# A nanobody against a four helix bundle protein from the Patescibacteria group

Target sequence: MKKIFRFREWPVYQEALNFRNWVIENIVPLIPEEERYELTSQLKRALNSIILNIAEGAYRISDKDFAHFLNNSVTSLNEAVACFDICLKDKYINKNLHAEAITLSNNLAKQLIAFHKSLMR

Starting nanobody, numbered sequentially along the chain: QVQLVESGGGLVQAGGSLRLSCAASGFTFSSKYMYWYRQAPGKEREWVAAISPSGKRAEYADSVKGRFTISRDNAKNTVYLQMNSLKPEDTAVYYCYVFVNSAYWGQGTQVTVSA

A model of the two together, with the target as the first chain:
Amino acid sequence: MKKIFRFREWPVYQEALNFRNWVIENIVPLIPEEERYELTSQLKRALNSIILNIAEGAYRISDKDFAHFLNNSVTSLNEAVACFDICLKDKYINKNLHAEAITLSNNLAKQLIAFHKSLMR
Amino acid sequence: QVQLVESGGGLVQAGGSLRLSCAASGFTFSSKYMYWYRQAPGKEREWVAAISPSGKRAEYADSVKGRFTISRDNAKNTVYLQMNSLKPEDTAVYYCYVFVNSAYWGQGTQVTVSA
């Protein structure tokens, strides 16, 4: 039986889900409870937005509309990176964990940008 | 130059087991999520499993959960897929996948499960 929601098979969608899960498991637990409704909330919202923009773009009639939603995913990823920088500055995470987060962020950004470029051709 | 080379496919009876390997080179293997996909005849490619850079976290498609195990050896730059309790519907070409500067797919290895 054909799957209706084919975007779920896309490598960039799977990578975004795994990125979110990695952050939830490795970064979020180290953020103090005092940040629950501030930094933690902002980070989780940014992570969810990356994924939701990929999904919303998948139903667009034109590749240009889809490219617009992929750009929104990149913007949300930038917000997550800013959250990691704050976590490092406030010493919630160490330099090694921060470097891991940045490496995964760069890989996802490159995927989103490459996919965006393929739509604008 | 990024290369992914799958091996370990073959013909097996239902209920049997196979272990697939994917040898990777040309990129920093230990910094990447690695993926297995499969494509059955006449069907679209579907995601099967993913493993985190450290190997500590694995994710599976519902159709293979409990039967397949993904693992990696970062010293050997190799990702594995242990497939147990194989069913005829697992018959497909299995692909290793990574994104570095672009999408890279291996050549694939054929798995055929006979009734």
């Amino acid at each position: 039986m054909k799957k209706i929601f084919r975007f779920r098979e896309w490598p960039v969608y799977q990578e975004a889900l795994n990125f979110r899960n990695w952050v939830i498991e490795n970064i979020v637990p180290l953020i103090p409870e005092e940040e629950r409704y501030e930094l933690t909330s902002q980070l989780k919202r940014a992570l969810n937005s990356i994924i939701l923009n990929i999904a919303e773009g998948a139903y667009r009639i034109s590749d240009k509309d889809f490219a617009h939603f992929l750009n929104n995913s990149v913007t949300s990823l930038n917000e997550a990176v800013a959250c990691f920088d704050i976590c490092l500055k406030d010493k919630y995470i160490n330099k090694n964990l921060h470097a891991e987060a940045i490496t995964l962020s760069n890989n996802l950004a490159k995927q989103l940008i490459a996919f965006h470029k393929s739509l604008m051709r | 130059q990024v290369q992914l080379v799958e091996s370990g496919g073959g013909l097996v009876q239902a209920g049997g087991s196979l272990r697939l390997s994917c040898a990777a080179s040309g990129f920093t293997f230990s910094s990447k999520y690695m993926y297995w996909y499969r494509q059955a005849p006449g069907k679209e490619r579907e995601w099967v499993a993913a493993i985190s850079p450290s190997g500590k976290r694995a994710e599976y498609a519902d159709s293979v959960k409990g039967r397949f195990t993904i693992s990696r050896d970062n010293a050997k730059n190799t990702v594995y897929l242990q497939m147990n309790s194989l069913k005829p519907e697992d018959t497909a070409v299995y692909y290793c996948y990574v994104f570095v500067n672009s999408a890279y797919w291996g050549q694939g290895t054929q798995v055929t499960v006979s009734a």

All structures and changes in binding described here were predicted by computation, not measured.

## p.Tyr97Phe

The first design removed the hydroxyl from the nanobody's Tyr97, a CDR3 residue that lay against target Pro11. The p.Tyr97Phe variant was predicted to bind far less strongly than the parent sequence, the best design so far, and was discarded. It could not be placed reliably on the target. Phenylalanine keeps the ring, so the contact with the proline did not explain the loss.

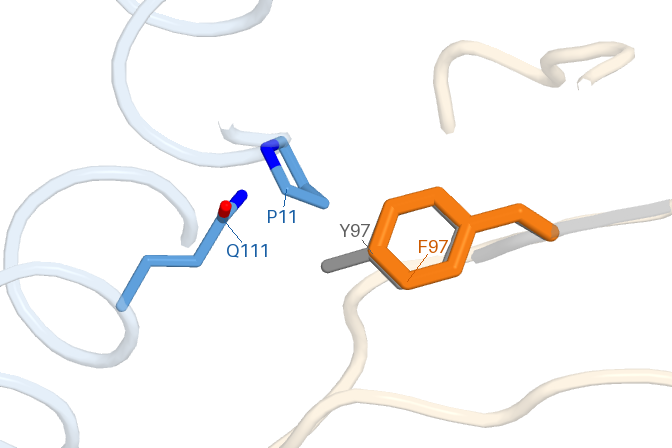
Close-up of p.Tyr97Phe laid onto the parent pose near target Pro11 and Gln111, with the old side chain gray, the new one orange and target residues blue. Throughout, dashed lines are the polar contacts of just the one model drawn; the text goes by what most predictions agree on, which may be fewer bonds.

## p.Tyr33Arg

In CDR1, Tyr33 hydrogen-bonded to the backbone of target Asn18 and rested against that residue and Leu104. The p.Tyr33Arg mutant was expected to bind much less avidly than the parent sequence and was dropped. Its position on the target was uncertain. Arginine can donate hydrogen bonds, but a flexible, charged chain was presumably a poor substitute for a ring that held its hydroxyl in place beside a leucine.

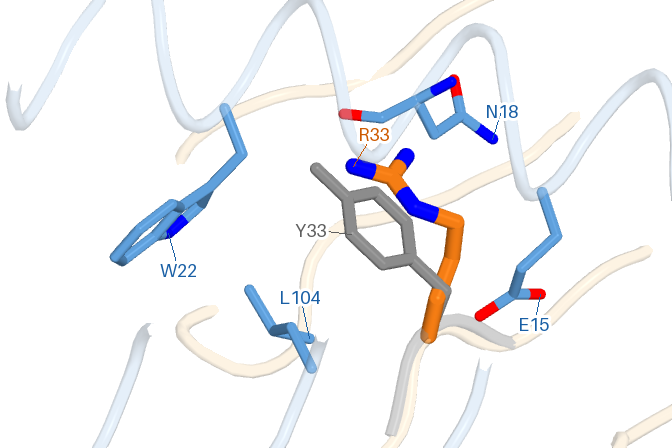
The p.Tyr33Arg change laid onto the parent pose, with target Asn18, Trp22 and Leu104.

## p.Phe99Gly

Phe99, in CDR3, covered target Lys110, Gln111 and Ala114. In summary, p.Phe99Gly was a large predicted setback and was not kept. No dependable binding mode emerged. Glycine likely left this stretch of helix uncovered, and may also have loosened the loop.

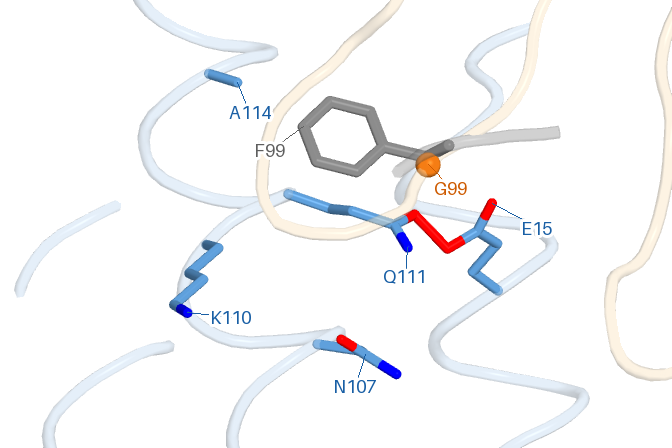
The p.Phe99Gly change, with target Lys110, Gln111 and Ala114.

## p.Tyr33Ile and p.Phe99Trp

This design changed both of those nanobody rings: Tyr33, which met target Asn18 and Leu104, and Phe99, which met target Lys110, Gln111 and Ala114. The double variant was computed to bind far less strongly, and the parent sequence stood. The complex could not be modelled with confidence. Isoleucine cannot make the tyrosine's hydrogen bond and tryptophan may have been too bulky, but their effects could not be separated.

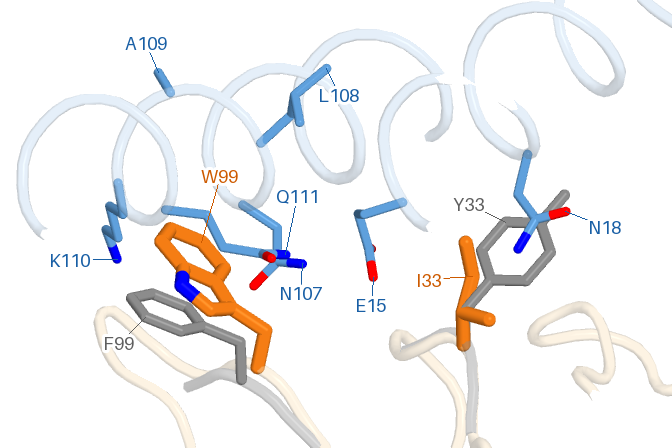
The p.Tyr33Ile and p.Phe99Trp changes laid onto the parent pose, with target Asn18, Lys110 and Gln111.

## p.Ser31Asp

Ser31, in CDR1, only grazed target Thr103 and Leu104. The p.Ser31Asp mutant was expected to bind more avidly and became the parent sequence. Asp31 settled against Thr103, and its backbone hydrogen-bonded to target Asn107. With no salt bridge involved, the gain plausibly came from a closer fit rather than from the charge.

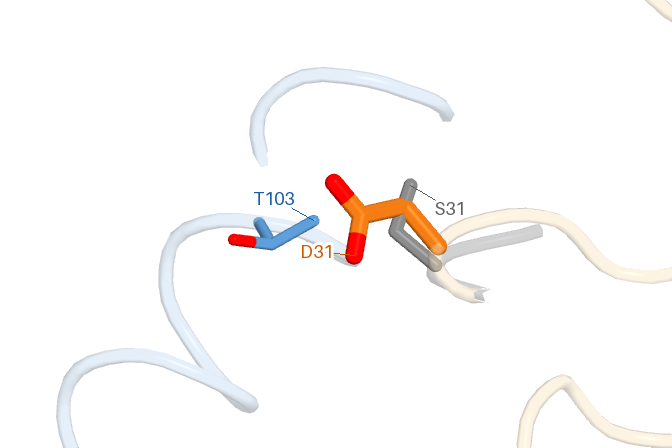
The p.Ser31Asp change beside target Thr103.

## p.Tyr33Ile and p.Tyr97Met

Two nanobody tyrosines were replaced together: Tyr33, the partner of target Asn18 and Leu104, and Tyr97, the partner of target Pro11. Overall, the pair was a large predicted setback and was rejected. No trustworthy pose was found. Both replacements kept some hydrophobic bulk while giving up a ring and a hydroxyl, and either could have been responsible.

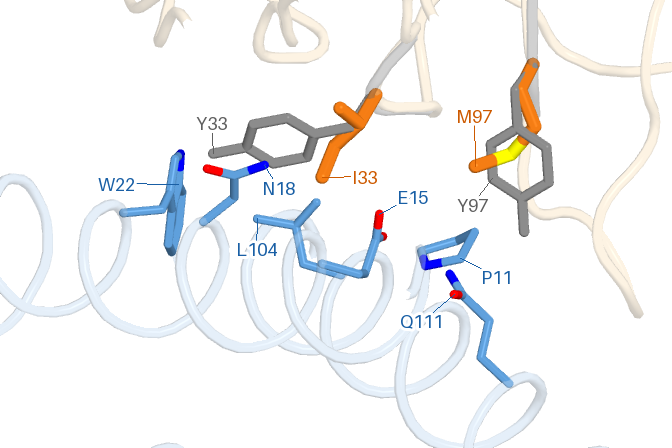
The p.Tyr33Ile and p.Tyr97Met changes laid onto the parent pose, with target Pro11, Asn18 and Leu104.

## p.Tyr35Gly

Tyr35, in CDR1, hydrogen-bonded to target Glu15 and Asn18. The p.Tyr35Gly variant was predicted to bind much less strongly than the parent sequence and was set aside. Its placement was unreliable. Without a side chain, the position could no longer bridge these polar residues on successive helical turns, and a cavity was likely left behind.

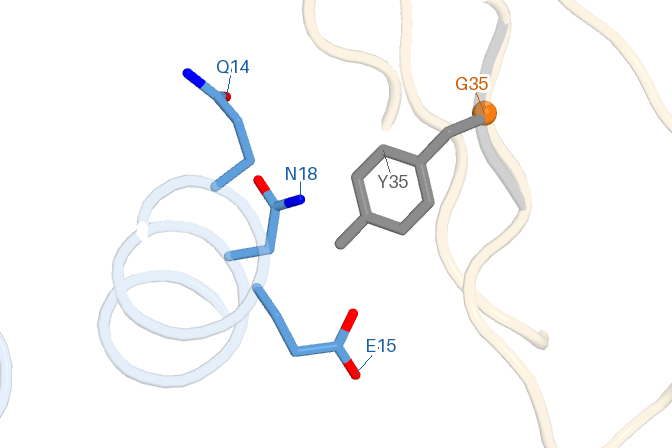
The p.Tyr35Gly change laid onto the parent pose, with target Gln14, Glu15 and Asn18.

## p.Tyr33Arg and p.Pro53Val

Arginine again replaced Tyr33, the contact for target Asn18 and Leu104, while valine replaced CDR2 Pro53, which also leaned on Leu104. This mutant was expected to bind far less avidly than the parent sequence and went no further. It had no well-defined pose. Since p.Tyr33Arg alone had fared as badly, the design said little about position 53, except that valine offered no rescue.

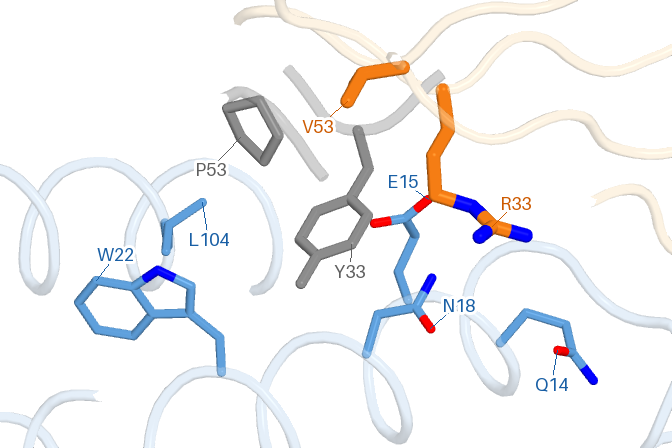
The p.Tyr33Arg and p.Pro53Val changes, with target Asn18, Trp22 and Leu104.

## p.Lys32Val

Lys32, in CDR1, lay along target Asn107 and hydrogen-bonded to it. On balance, p.Lys32Val was a large predicted setback, so the lysine stayed. The variant could not be positioned with any certainty. Valine is short and branches next to the backbone, so it may have failed to reach Asn107 or disturbed the shape of the loop.

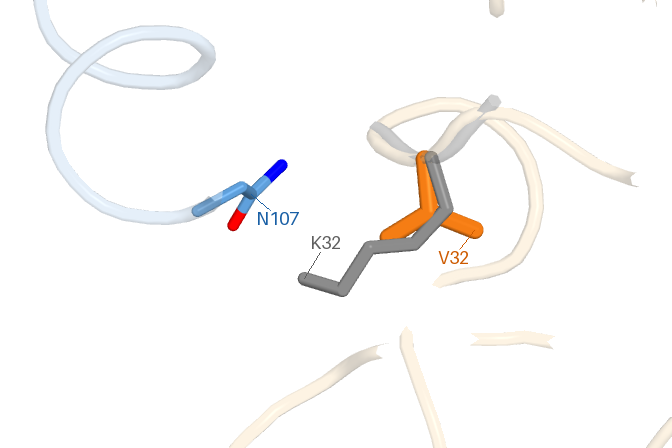
The p.Lys32Val change laid onto the parent pose, beside target Asn107.

## p.Asp31Ser and p.Arg57Leu

Here Asp31, which contacted target Thr103 and Asn107, reverted to serine, and leucine replaced CDR2 Arg57, which lay against target Glu25 in a salt bridge. The variant was predicted to bind more strongly than the parent sequence, and both changes were carried forward.

Ser31 only brushed target Thr103, Leu104 and Asn107. Leu57 lost the salt bridge but nestled against target Trp22 as well as Glu25, and the nanobody's Glu59 gained a hydrogen bond to target Asn21. Because the reversion restored the starting sequence everywhere but position 57, leucine was the likely source of the gain. Covering a tryptophan may have been worth more than an ion pair competing with water.

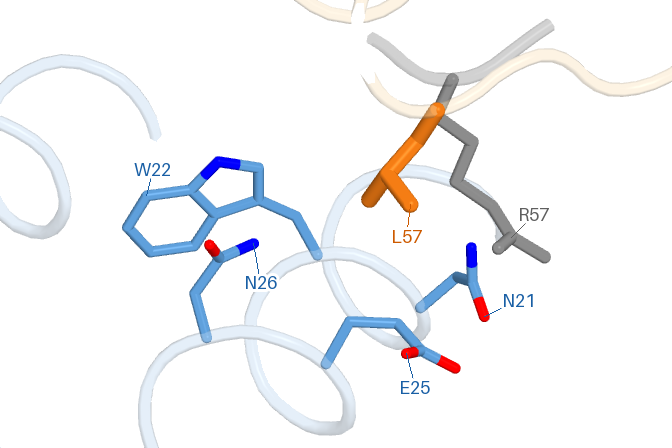
The p.Arg57Leu change, with target Asn21, Trp22, Glu25 and Asn26.

## p.Lys32Leu

The nanobody's Lys32, still touching and hydrogen-bonding to target Asn107, was next changed to leucine. The p.Lys32Leu mutant was expected to bind more avidly and took over as the parent sequence.

Leu32 kept the contact with Asn107 without the hydrogen bond. Elsewhere in the nanobody, the backbone of Phe99 gained a hydrogen bond to Asn107, and Tyr33 lost touch with target Leu104. The lysine's amine was thus apparently dispensable. Leucine is longer than valine and branches farther out, so it may have mimicked the lysine's aliphatic stem better, although the two were tried in different parent sequences.

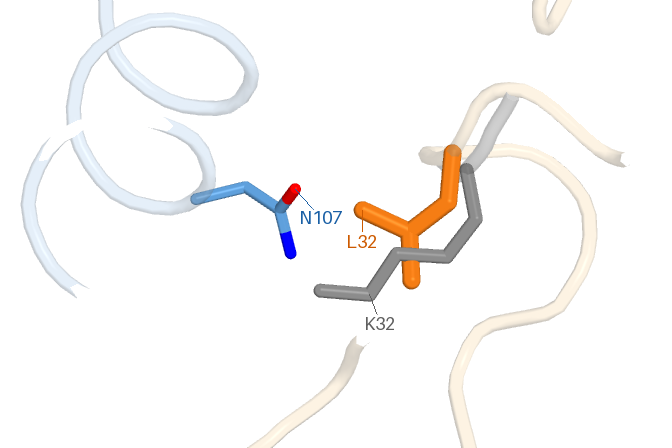
The p.Lys32Leu change beside target Asn107.

## p.Ser31Met and p.Tyr35His

Two CDR1 residues changed together: Ser31, in marginal contact with target Thr103 and Leu104, and Tyr35, which pressed against target Glu15 and hydrogen-bonded to it and to Asn18. The combination amounted to a large predicted setback and was abandoned. The model gave no convincing complex. Histidine may have been too short to make the tyrosine's bonds, consistent with the glycine result, but methionine could not be cleared of blame.

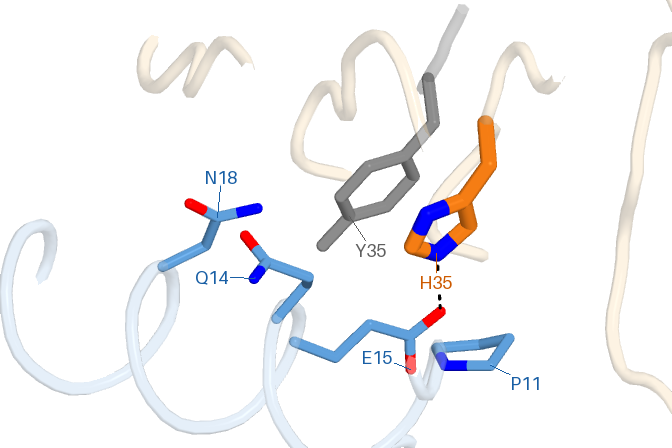
The p.Tyr35His change, with target Gln14, Glu15 and Asn18.

## p.Ala50Tyr

Ala50, in CDR2, made only glancing contact with target Asn18. The p.Ala50Tyr variant was computed to bind far less strongly than the parent sequence and was not retained. Its docking was doubtful. The nanobody's Tyr33 and Tyr35 already converged on Asn18, so there was likely no room for another ring.

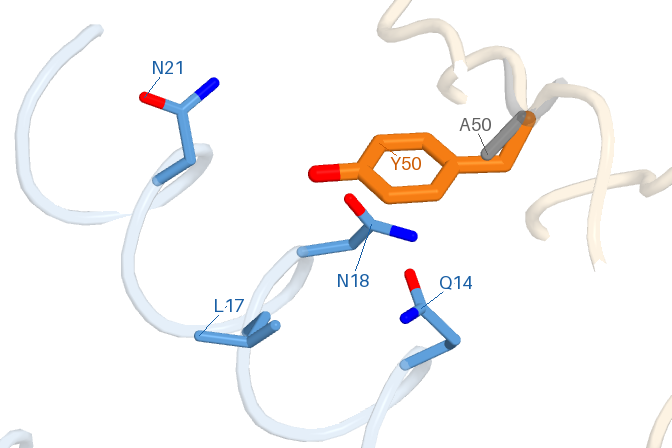
The p.Ala50Tyr change laid onto the parent pose, with target Gln14, Leu17, Asn18 and Asn21.

## p.Ser31Val

The nanobody's Ser31, still just skimming target Thr103 and Leu104, was now replaced on its own by valine. The p.Ser31Val mutant was expected to bind more avidly and became the parent sequence. Val31 sat against Thr103, as aspartate had. That chemically unlike residues both helped suggested that the position wanted a little more bulk than serine supplied.

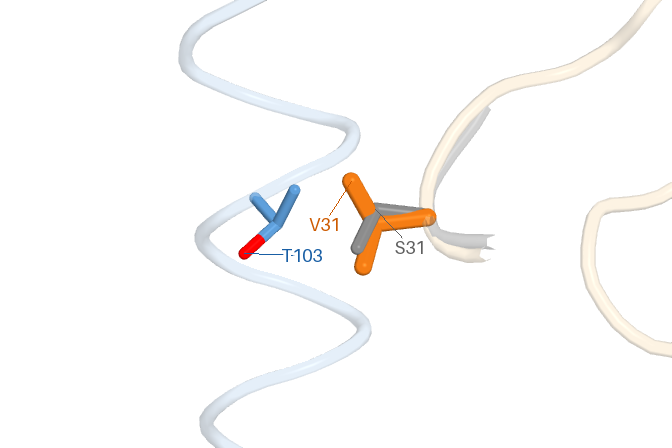
The p.Ser31Val change beside target Thr103.

## p.Glu59His and p.Asn101Phe

Glu59, in CDR2, hydrogen-bonded to target Asn21, and Asn101, in CDR3, to target Lys110. Taken together, p.Glu59His and p.Asn101Phe were a large predicted setback, and neither was kept. The binding mode became uncertain. Phenylalanine cannot replace the asparagine's hydrogen bond, and histidine differs from glutamate in reach and charge, so either change could have done the damage.

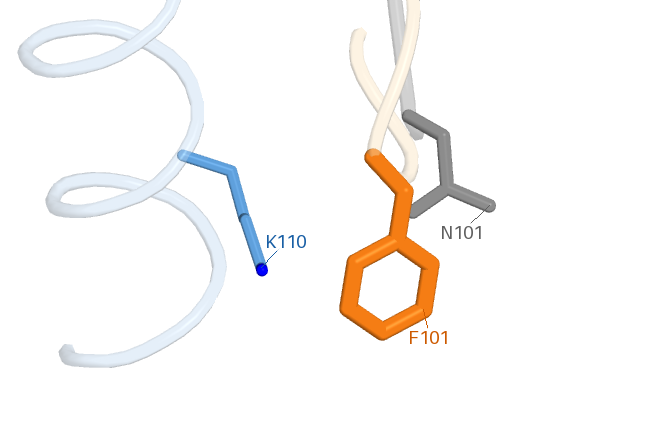
The p.Asn101Phe change beside target Lys110.

## p.Tyr33Trp

By this point the nanobody's Tyr33 lay against target Asn18 and Trp22, still hydrogen-bonded to the Asn18 backbone. The p.Tyr33Trp variant was predicted to bind much less strongly, leaving the parent sequence unchanged. Trp33 stayed against Asn18 but lost both the hydrogen bond and the Trp22 contact. Alongside the arginine result, this suggested that neither a donor nor an aromatic ring sufficed without tyrosine's particular geometry.

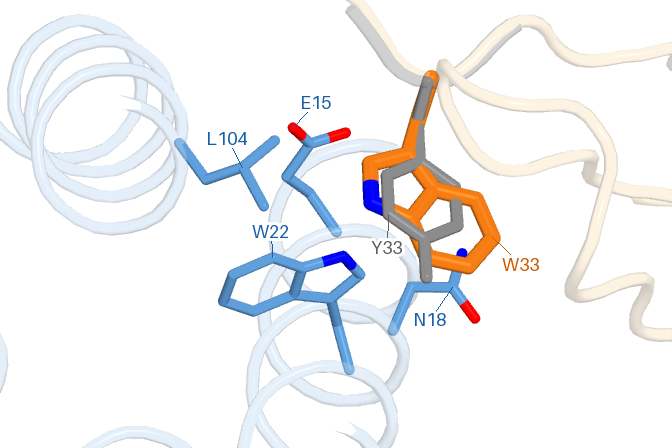
The p.Tyr33Trp change, with target Asn18, Trp22 and Leu104.

## p.Glu59Ala

The nanobody's Glu59, hydrogen-bonded to target Asn21, was trimmed to alanine. The p.Glu59Ala mutant was expected to bind far less avidly than the parent sequence and was discarded. Ala59 lost the bond and made only faint contact with target Asn18. Reaching Asn21 therefore seemed to matter, which would also fit the earlier design carrying histidine here.

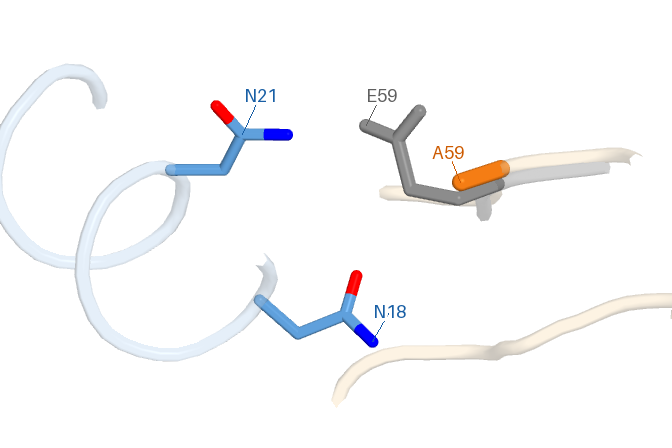
The p.Glu59Ala change, with target Asn18 and Asn21.

## The final design

The best design carried p.Ser31Val, p.Lys32Leu and p.Arg57Leu. It was predicted to bind far better than the starting nanobody, with a confidently modelled interface.

Final sequence: QVQLVESGGGLVQAGGSLRLSCAASGFTFSVLYMYWYRQAPGKEREWVAAISPSGKLAEYADSVKGRFTISRDNAKNTVYLQMNSLKPEDTAVYYCYVFVNSAYWGQGTQVTVSA

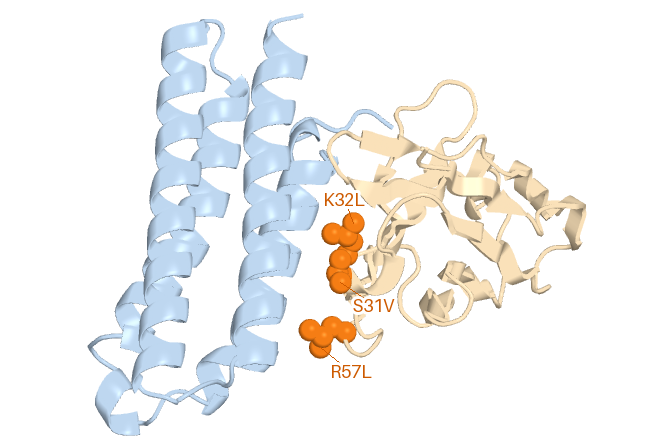
The whole final complex, with the target pale blue, the nanobody pale orange and the side chains that differ from the start as orange spheres.

## What this target wants from a binder

The predictions favored keeping the nanobody's aromatic residues: Tyr33 at target Asn18 and Trp22, Tyr35 at target Gln14, Glu15 and Asn18, Tyr97 at target Pro11, and Phe99 over target Lys110, Gln111 and Ala114. They also favored a long hydrogen-bonding side chain, Glu59, facing target Asn21. Asn101 bonded to target Lys110, but its worth was never isolated.

The framework supplied further modelled contacts, none of them tested. Tyr37 and Trp105 met target Pro11, Trp47 met Gln14, and Tyr37 and Trp47 hydrogen-bonded to Glu9. The nanobody's Glu44 and Glu46 formed salt bridges with target Arg6 and Lys3, respectively, although Glu46 also sat near the like charge of target Glu9.

The predicted gains came from modest side chains that fitted against the target's helices: valine or aspartate at position 31 against Thr103, leucine at 32 against Asn107, and leucine at 57 against Trp22 and Glu25. The predictions argued against valine at 32, a large ring at 50, trimming Glu59, and replacing the aromatic residues, even with near relatives such as phenylalanine at 97 or tryptophan at 33.